Q: A phenylalanine sits in a loop of this site, with methionines and leucines for company. The target is a PTS EIIA type-1 domain-containing protein from Lactobacillales, and the binder is a nanobody, numbered sequentially along its chain.

The target sequence is: MFDFFKRNKHKESQEETSYDDSIQELYAISDGEMVKLEDVSDPMFQEKMLGDGYALKASQGEVYAPINGEIKTIFPTEHGMGITTESGLEFLIHLGFDTVELEGKPFEHQVHEGQVIAQGDLLTKVDLEAIREAGKDDTFVVICTNMQDVDDLTITAQGQVKHDDVVGQISAG

The starting nanobody is: QVQLVESGGGLVQAGGSLRLSCAASGSTVTLDDVGWYRQAPGKQRELVAAITSSGTSNYADSVKGRFTLSRDNAKNTVYLQMNSLKPEDTAVYYCNVVELSGYWGQGTQVTVSS

Here is the predicted structure of the unmutated complex.
């Protein structure tokens, strides 16, 4: 018997490994510094009124898929997109605050609605300097918006990360 | 120009109810993730409730149990049902959608008399 599976079912608040398919790793969507949601400037995200997850003060503008899924929506203003996982979890990726008046100009999407994506796929390129020159907050947010369907969400990363880094784990209920 | 249109406010006695509506005017914008805010005279605007595109809703402690969000996707409208209203709920109420962050409508006045 492979004892490895038995021991992993007795985890002590640590996130599960690849042996437990119900647990999915979350990756950083770009390079930069992890930011707690409580520290972002927008009250809807700061107060977790739309869901839970992480934020990132990105050091470069390439944005990668944090989890496997399907692109459900792309905002017409292009600063946000929704991903639905196979387990039915819904993620919002939100790229900067108050950027609607920029009319999508900072964003160059590499995907379309309905596209199946794998973790690490390039989703969009963001012109961070254009956002900053417009006087806008360029913090990125990644949240699960249907937390009622989540058994566990743990953000484990702090400080500086790269887009290939695991930053947390999530499991559907 | 996209505008958010709040409606349904009015004068009501303490303990009464009102239902507010939020819609986008002149736009194809979908009201996916919506927050309701209120601003009393001389105070800062505060977030009181939010609803996601999937229908998950969350509330500030001051209104929890009394206010209920709902959505009608066919009408592209979000509703705030306000029950057991108190004089301290008196404010101008605004909706804001994540997709249109930074655009504010005129709001709708709610006045709760004792």
């Amino acid at each position: 018997m492979f004892d490895f599976f038995k021991r992993n079912k007795h985890k002590e608040s640590q996130e599960e490994t690849s042996y437990d398919d119900s647990i999915q790793e979350l990756y950083a969507i770009s390079d930069g510094e992890m930011v707690k949601l409580e520290d972002v400037s927008d009250p809807m995200f700061q107060e977790k009124m739309l869901g839970d997850g992480y934020a990132l003060k990105a050091s470069q503008g390439e944005v990668y898929a944090p989890i496997n899924g399907e692109i459900k929506t792309i905002f017409p203003t292009e600063h946000g997109m929704g991903i639905t996982t196979e387990s039915g979890l819904e993620f919002l990726i939100h790229l900067g605050f108050d950027t609607v008046e920029l009319e999508g100009k900072p964003f160059e999407h590499q995907v379309h609605e309905g596209q199946v994506i794998a973790q690490g796929d390039l989703l969009t390129k963001v012109d961070l300097e254009a956002i900053r020159e417009a006087g806008k907050d360029d913090t990125f947010v990644v949240i699960c918006t249907n937390m009622q369907d989540v058994d566990d969400l743990t953000i484990t990363a702090q400080g500086q990360v790269k887009h290939d880094d695991v930053v947390g784990q999530i499991s559907a209920g | 120009q996209v505008q958010l249109v709040e409606s349904g406010g009015g004068l009501v006695q303490a303990g009464g109810s009102l239902r507010l509506s939020c819609a986008a005017s002149g736009s194809t914008v979908t009201l996916d993730d919506v927050g309701w805010y209120r601003q009393a005279p001389g105070k800062q605007r505060e977030l009181v409730a939010a609803i996601t595109s999937s229908g998950t809703s969350n509330y500030a402690d001051s209104v929890k149990g009394r206010f209920t969000l709902s959505r009608d996707n066919a009408k592209n409208t979000v509703y705030l049902q306000m029950n057991s209203l108190k004089p301290e709920d008196t404010a101008v109420y605004y909706c804001n959608v994540v997709e249109l962050s930074g655009y504010w409508g005129q709001g709708t006045q709610v006045t709760v008399s004792s």

How do they meet?

A: That phenylalanine, target Phe75, lies against binder Val98 and Glu99 in CDR3, while CDR2 and the framework cover target Met49. All structures and binding outcomes here are computed, and none has been measured.

Q: Should I expect N58W with N96V to boost binding?

A: No, expect a steep decline. Binder Asn58, in CDR2, rests on target Met49 and hydrogen-bonds to its backbone, while Asn96 in CDR3 only grazes target Met44. The variant has no reliable pose. Tryptophan may be too bulky to preserve that bond, but either mutation could be responsible.

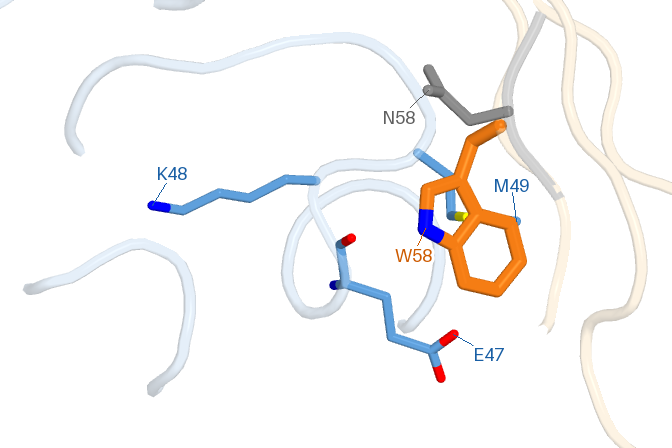
N58W laid onto the earlier pose near target Glu47, Lys48 and Met49, with the old side chain gray, the new one orange and target residues blue. Only one of the repeated predictions is pictured each time, with dashes for its possible hydrogen bonds; the discussion ignores those that don't recur across predictions.

Q: Is the I51K variant predicted to bind more weakly than the working design, or more strongly?

A: Much more weakly, most likely. Binder Ile51, in CDR2, hardly reaches target Leu50, yet with lysine no dependable pose emerges. This position usually faces a nanobody's core, so a charge may unsettle the loop.

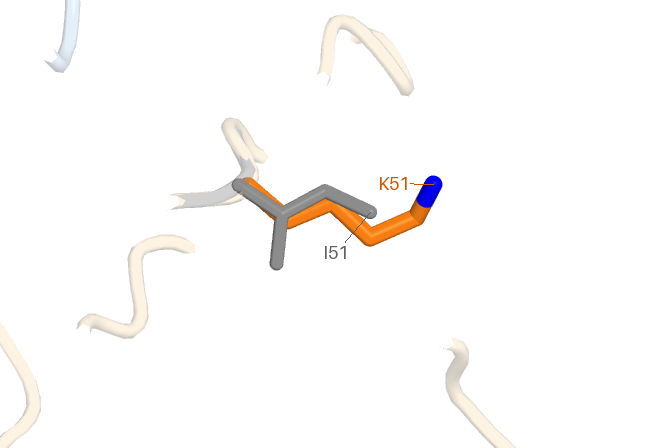
I51K, with no target residue near enough to draw.

Q: Is the L31I variant expected to bind less or more avidly?

A: More avidly, by prediction, and it becomes the working design. Neither side chain at this CDR1 position holds a steady target contact, so the effect is presumably indirect. Binder Thr52 and Ser101 gain hydrogen bonds to the backbone of target Thr145 and Asp98 respectively, and binder Asn96 settles against target Met44. Binder Asp33 loses target Leu50, and binder Val98 loses target His94.

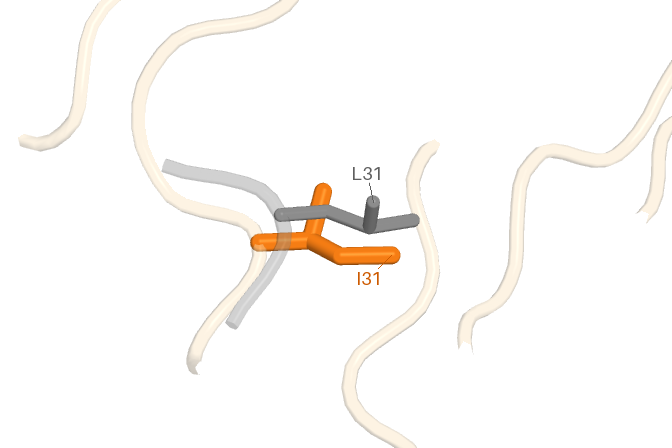
L31I, with no target residue within drawing range.

Q: Should I expect G102K to improve binding?

A: No, expect a large drop. Binder Gly102, in CDR3, only brushes target Asp98. Lysine lies against that aspartate, a seemingly good charge match, but binder Val98 loses its backbone hydrogen bond to target His79, and framework Leu47 leaves target Pro43. The loop may need glycine's small size or flexibility.

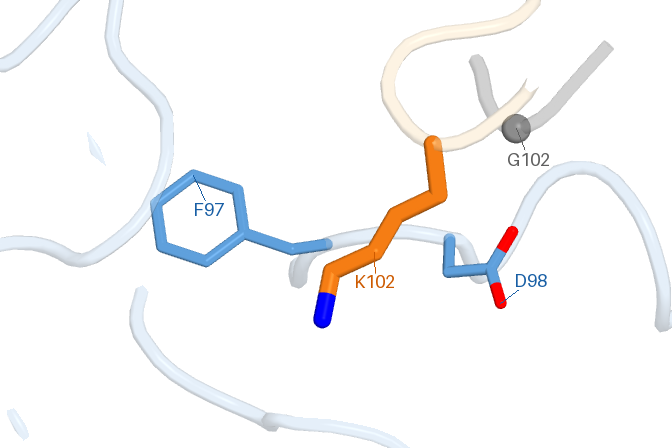
G102K beside target Phe97 and Asp98.

Q: Would D32N with V98L be expected to bind more weakly or more strongly?

A: Much more strongly, most likely, and both mutations carry forward. Binder Val98 touches target Met44 and Phe75; leucine reaches Met44, Phe45, Leu50 and His94, keeping the backbone bond to His79. Binder position 32, in CDR1, has no steady contact either way, and Thr52 loses its bond to target Thr145. The longer side chain plausibly fills a hydrophobic hollow better, though the two mutations' contributions are not separated.

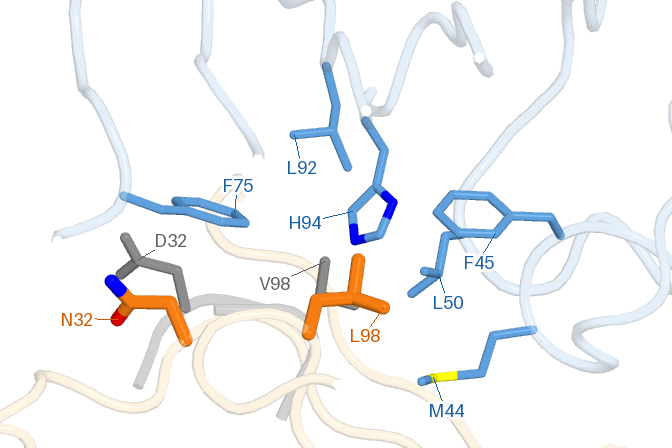
V98L and D32N, with target Met44, Phe45, Leu50, Phe75, Leu92 and His94.

Q: Is the T56N variant modelled as less or more avid?

A: About equally avid in the prediction, so threonine stays. Binder Thr56, in CDR2, hydrogen-bonds to target Gln148 and the backbone of Thr145. Asparagine loses both bonds but still leans on Gln148, which suggests they contribute little.

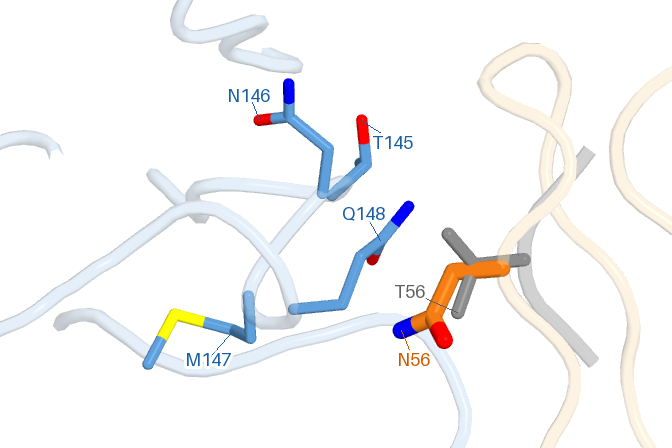
T56N near target Thr145, Asn146, Met147 and Gln148.

Q: Should I expect a boost from L98E?

A: No, expect a decline. Binder Leu98 nestles among target Met44, Phe45, Leu50 and His94 and bonds through its backbone to His79. Glutamate keeps no steady contact, and the nanobody adopts a different pose. Burying a carboxylate among those largely oily side chains is probably too costly.

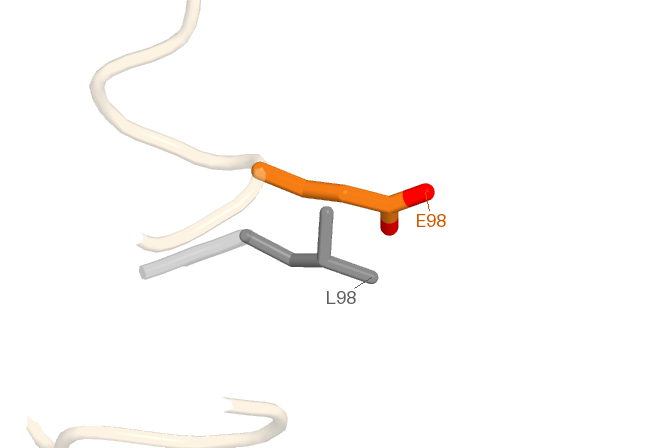
L98E, with the old binder laid onto the new pose and no target residue close enough to draw.

Q: Would V29D with E99M weaken predicted binding or strengthen it?

A: Weaken it greatly, most likely. Binder Val29, in CDR1, sits against target Pro76, and binder Glu99 against Phe75. With both replaced, no trustworthy pose is found. Aspartate seems a poor partner for a proline ring, but the blame cannot be assigned to one mutation.

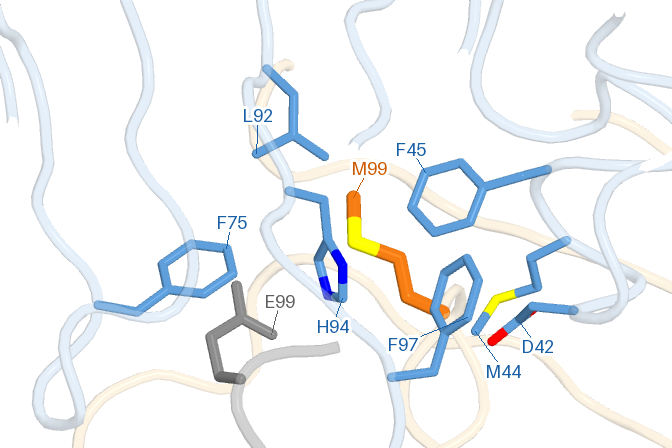
E99M laid onto the earlier pose, with target residues including Met44, Phe75, His94 and Phe97.

Q: Is S101A predicted to bind less or more avidly?

A: Far less avidly, as modelled. Binder Ser101, in CDR3, hydrogen-bonds to the backbone of target Asp98 and pairs backbone to backbone with target Val100. Alanine only skims both. Binder Gly102 also loses its bond to target Asp98, and Asn96 slips off target Met44. The serine hydroxyl probably helps hold this stretch of loop in place.

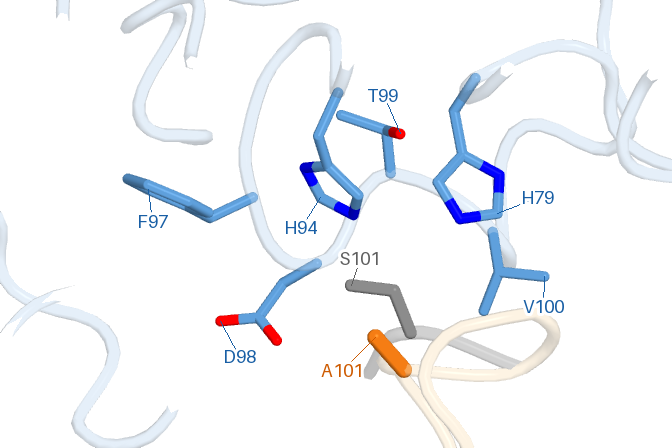
S101A with target residues including His79, Asp98, Thr99 and Val100.

Q: Should I expect L100V to help binding?

A: No, expect a sharp decline. Binder Leu100, in CDR3, makes just glancing contact with target Val100, and its replacement makes no steady contact. Yet binder Ser101 loses both its hydrogen bonds, and binder Leu98 loses target Met44. Valine branches close to the backbone, which may reshape the loop.

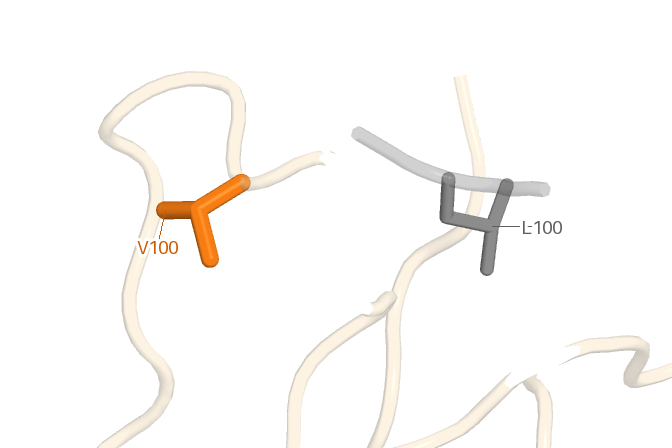
L100V, with the old binder laid onto the new pose and no target residue near enough to show.

Q: Would the D33F variant be modelled as a weaker binder or a stronger one?

A: Stronger, most likely, and it becomes the working design. Binder Asp33, in CDR1, scarcely meets target Phe75, whereas phenylalanine presses against Leu50, Phe75 and Leu92. An aromatic ring should suit that nonpolar patch better than a charge. Binder Ala50 also gains target Leu50, and Ser54 trades its hydrogen bond to target Thr145 for one to Glu90. Binder Thr56 loses its Thr145 bond, and Asn96 its Met44 contact.

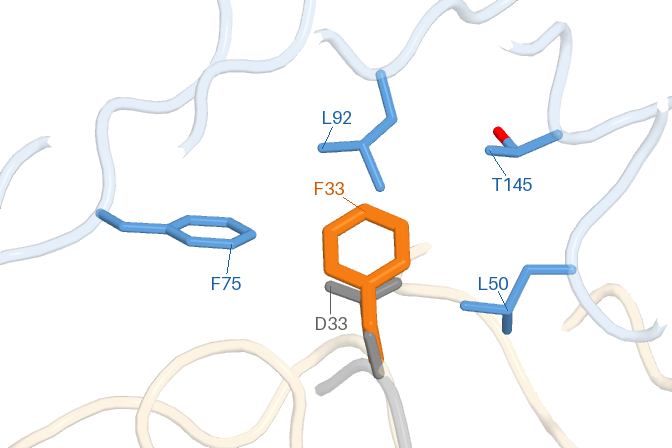
D33F with target Leu50, Phe75, Leu92 and Thr145.

Q: With binder Phe33 in place, is T56N expected to be less or more avid?

A: Equally avid, or nearly, by prediction, so it is not kept. Asparagine gives up threonine's hydrogen bond to target Gln148 but stays against that residue. Again the bond looks dispensable.

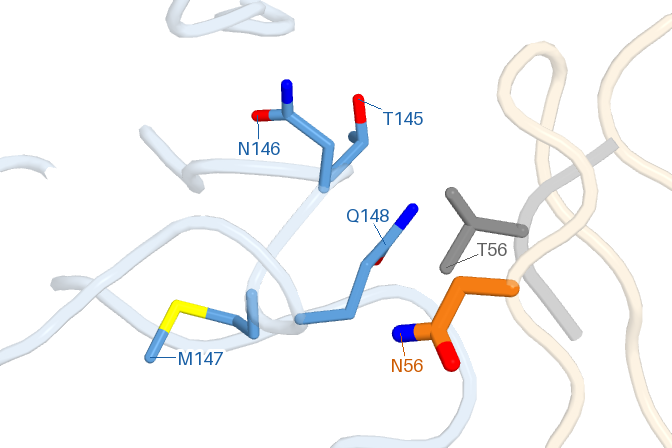
T56N alongside target Thr145, Asn146, Met147 and Gln148.

Q: Should I expect L98W to boost binding?

A: No, expect a major decline. Like binder Leu98, tryptophan touches target Met44, Phe45, Leu50 and His94. It adds Leu92, but loses Phe75 and the backbone bond to His79. Binder Tyr37, Ala50 and Tyr103 also part from target Pro43, Leu50 and Val100 respectively. The ring seems too large for the hollow and may wedge the surfaces apart.

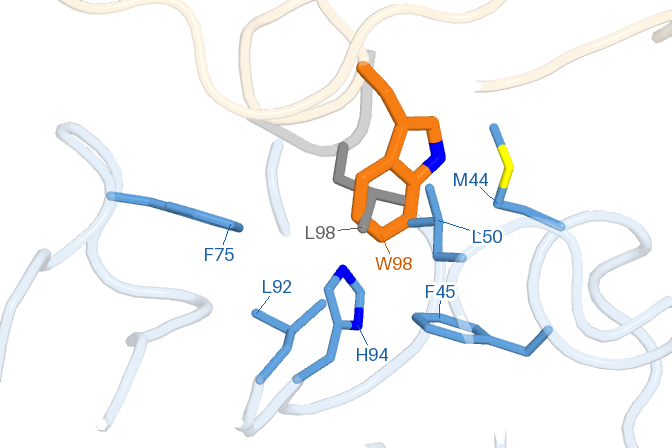
L98W among target Met44, Phe45, Leu50, Phe75, Leu92 and His94.

Q: Is T56N with S57T predicted to bind more weakly or more strongly?

A: Probably neither; they come out roughly equal, and the working design stands. This time binder Asn56 keeps both the contact and the hydrogen bond with target Gln148, and adds a bond to the backbone of Thr145. Its CDR2 neighbor at position 57 has no steady contact before or after. The extra bond brings no evident gain, perhaps because water bonds just as well here.

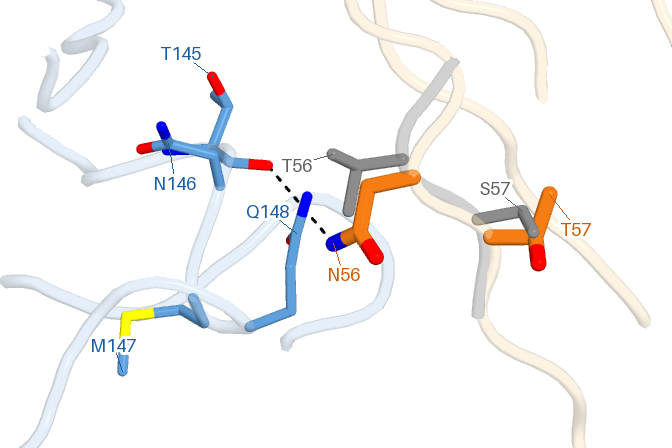
T56N and S57T near target Thr145, Asn146, Met147 and Gln148.

Q: Is G102Y expected to bind less or more avidly?

A: Less avidly, according to the prediction. Where binder Gly102 grazes target Asp98, tyrosine lies on target Val100, and binder Tyr103 loses that same partner. Framework Tyr37 gains target Met44, but binder Ala50 loses target Leu50. As with lysine, adding a side chain seems to cost contacts elsewhere.

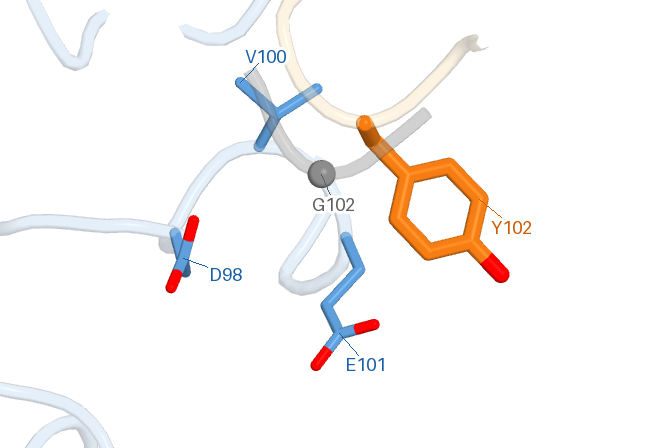
G102Y near target Asp98, Val100 and Glu101.

Q: Which design comes out best overall?

A: The one carrying L31I, D32N, D33F and V98L. It has a confidently modelled interface and is predicted to bind far better than the start.

Its sequence is: QVQLVESGGGLVQAGGSLRLSCAASGSTVTINFVGWYRQAPGKQRELVAAITSSGTSNYADSVKGRFTLSRDNAKNTVYLQMNSLKPEDTAVYYCNVLELSGYWGQGTQVTVSS

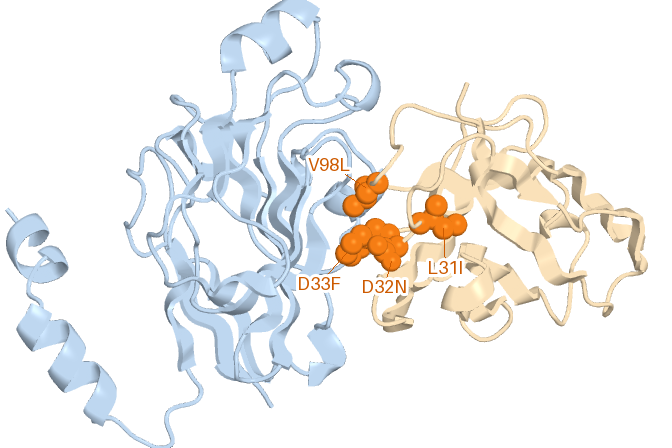
The final complex, with the target pale blue, the binder pale orange and side chains that differ from the start as orange spheres.

Q: What does this target want from a binder?

A: The predictions favor well-fitted hydrophobic side chains over target Met44, Phe45, Leu50, Phe75 and Leu92. Binder position 98 does best with leucine, its backbone bonded to target His79, and position 33 prefers phenylalanine to aspartate.

Around that center, the favored design keeps binder Tyr37, Leu47, Ala50 and Asn58 along the target stretch from Pro43 to Leu50, Val29 on target Pro76, Glu99 on target Phe75, and Tyr103 on target Val100. Binder Ile31, Ile51, Leu100, Ser101 and Gly102 appear worth preserving, probably for loop shape, while position 56 accepts threonine or asparagine.

The predictions argue against glutamate or tryptophan at binder position 98, lysine at 51, valine at 100, removing the hydroxyl at 101, and large side chains at 102.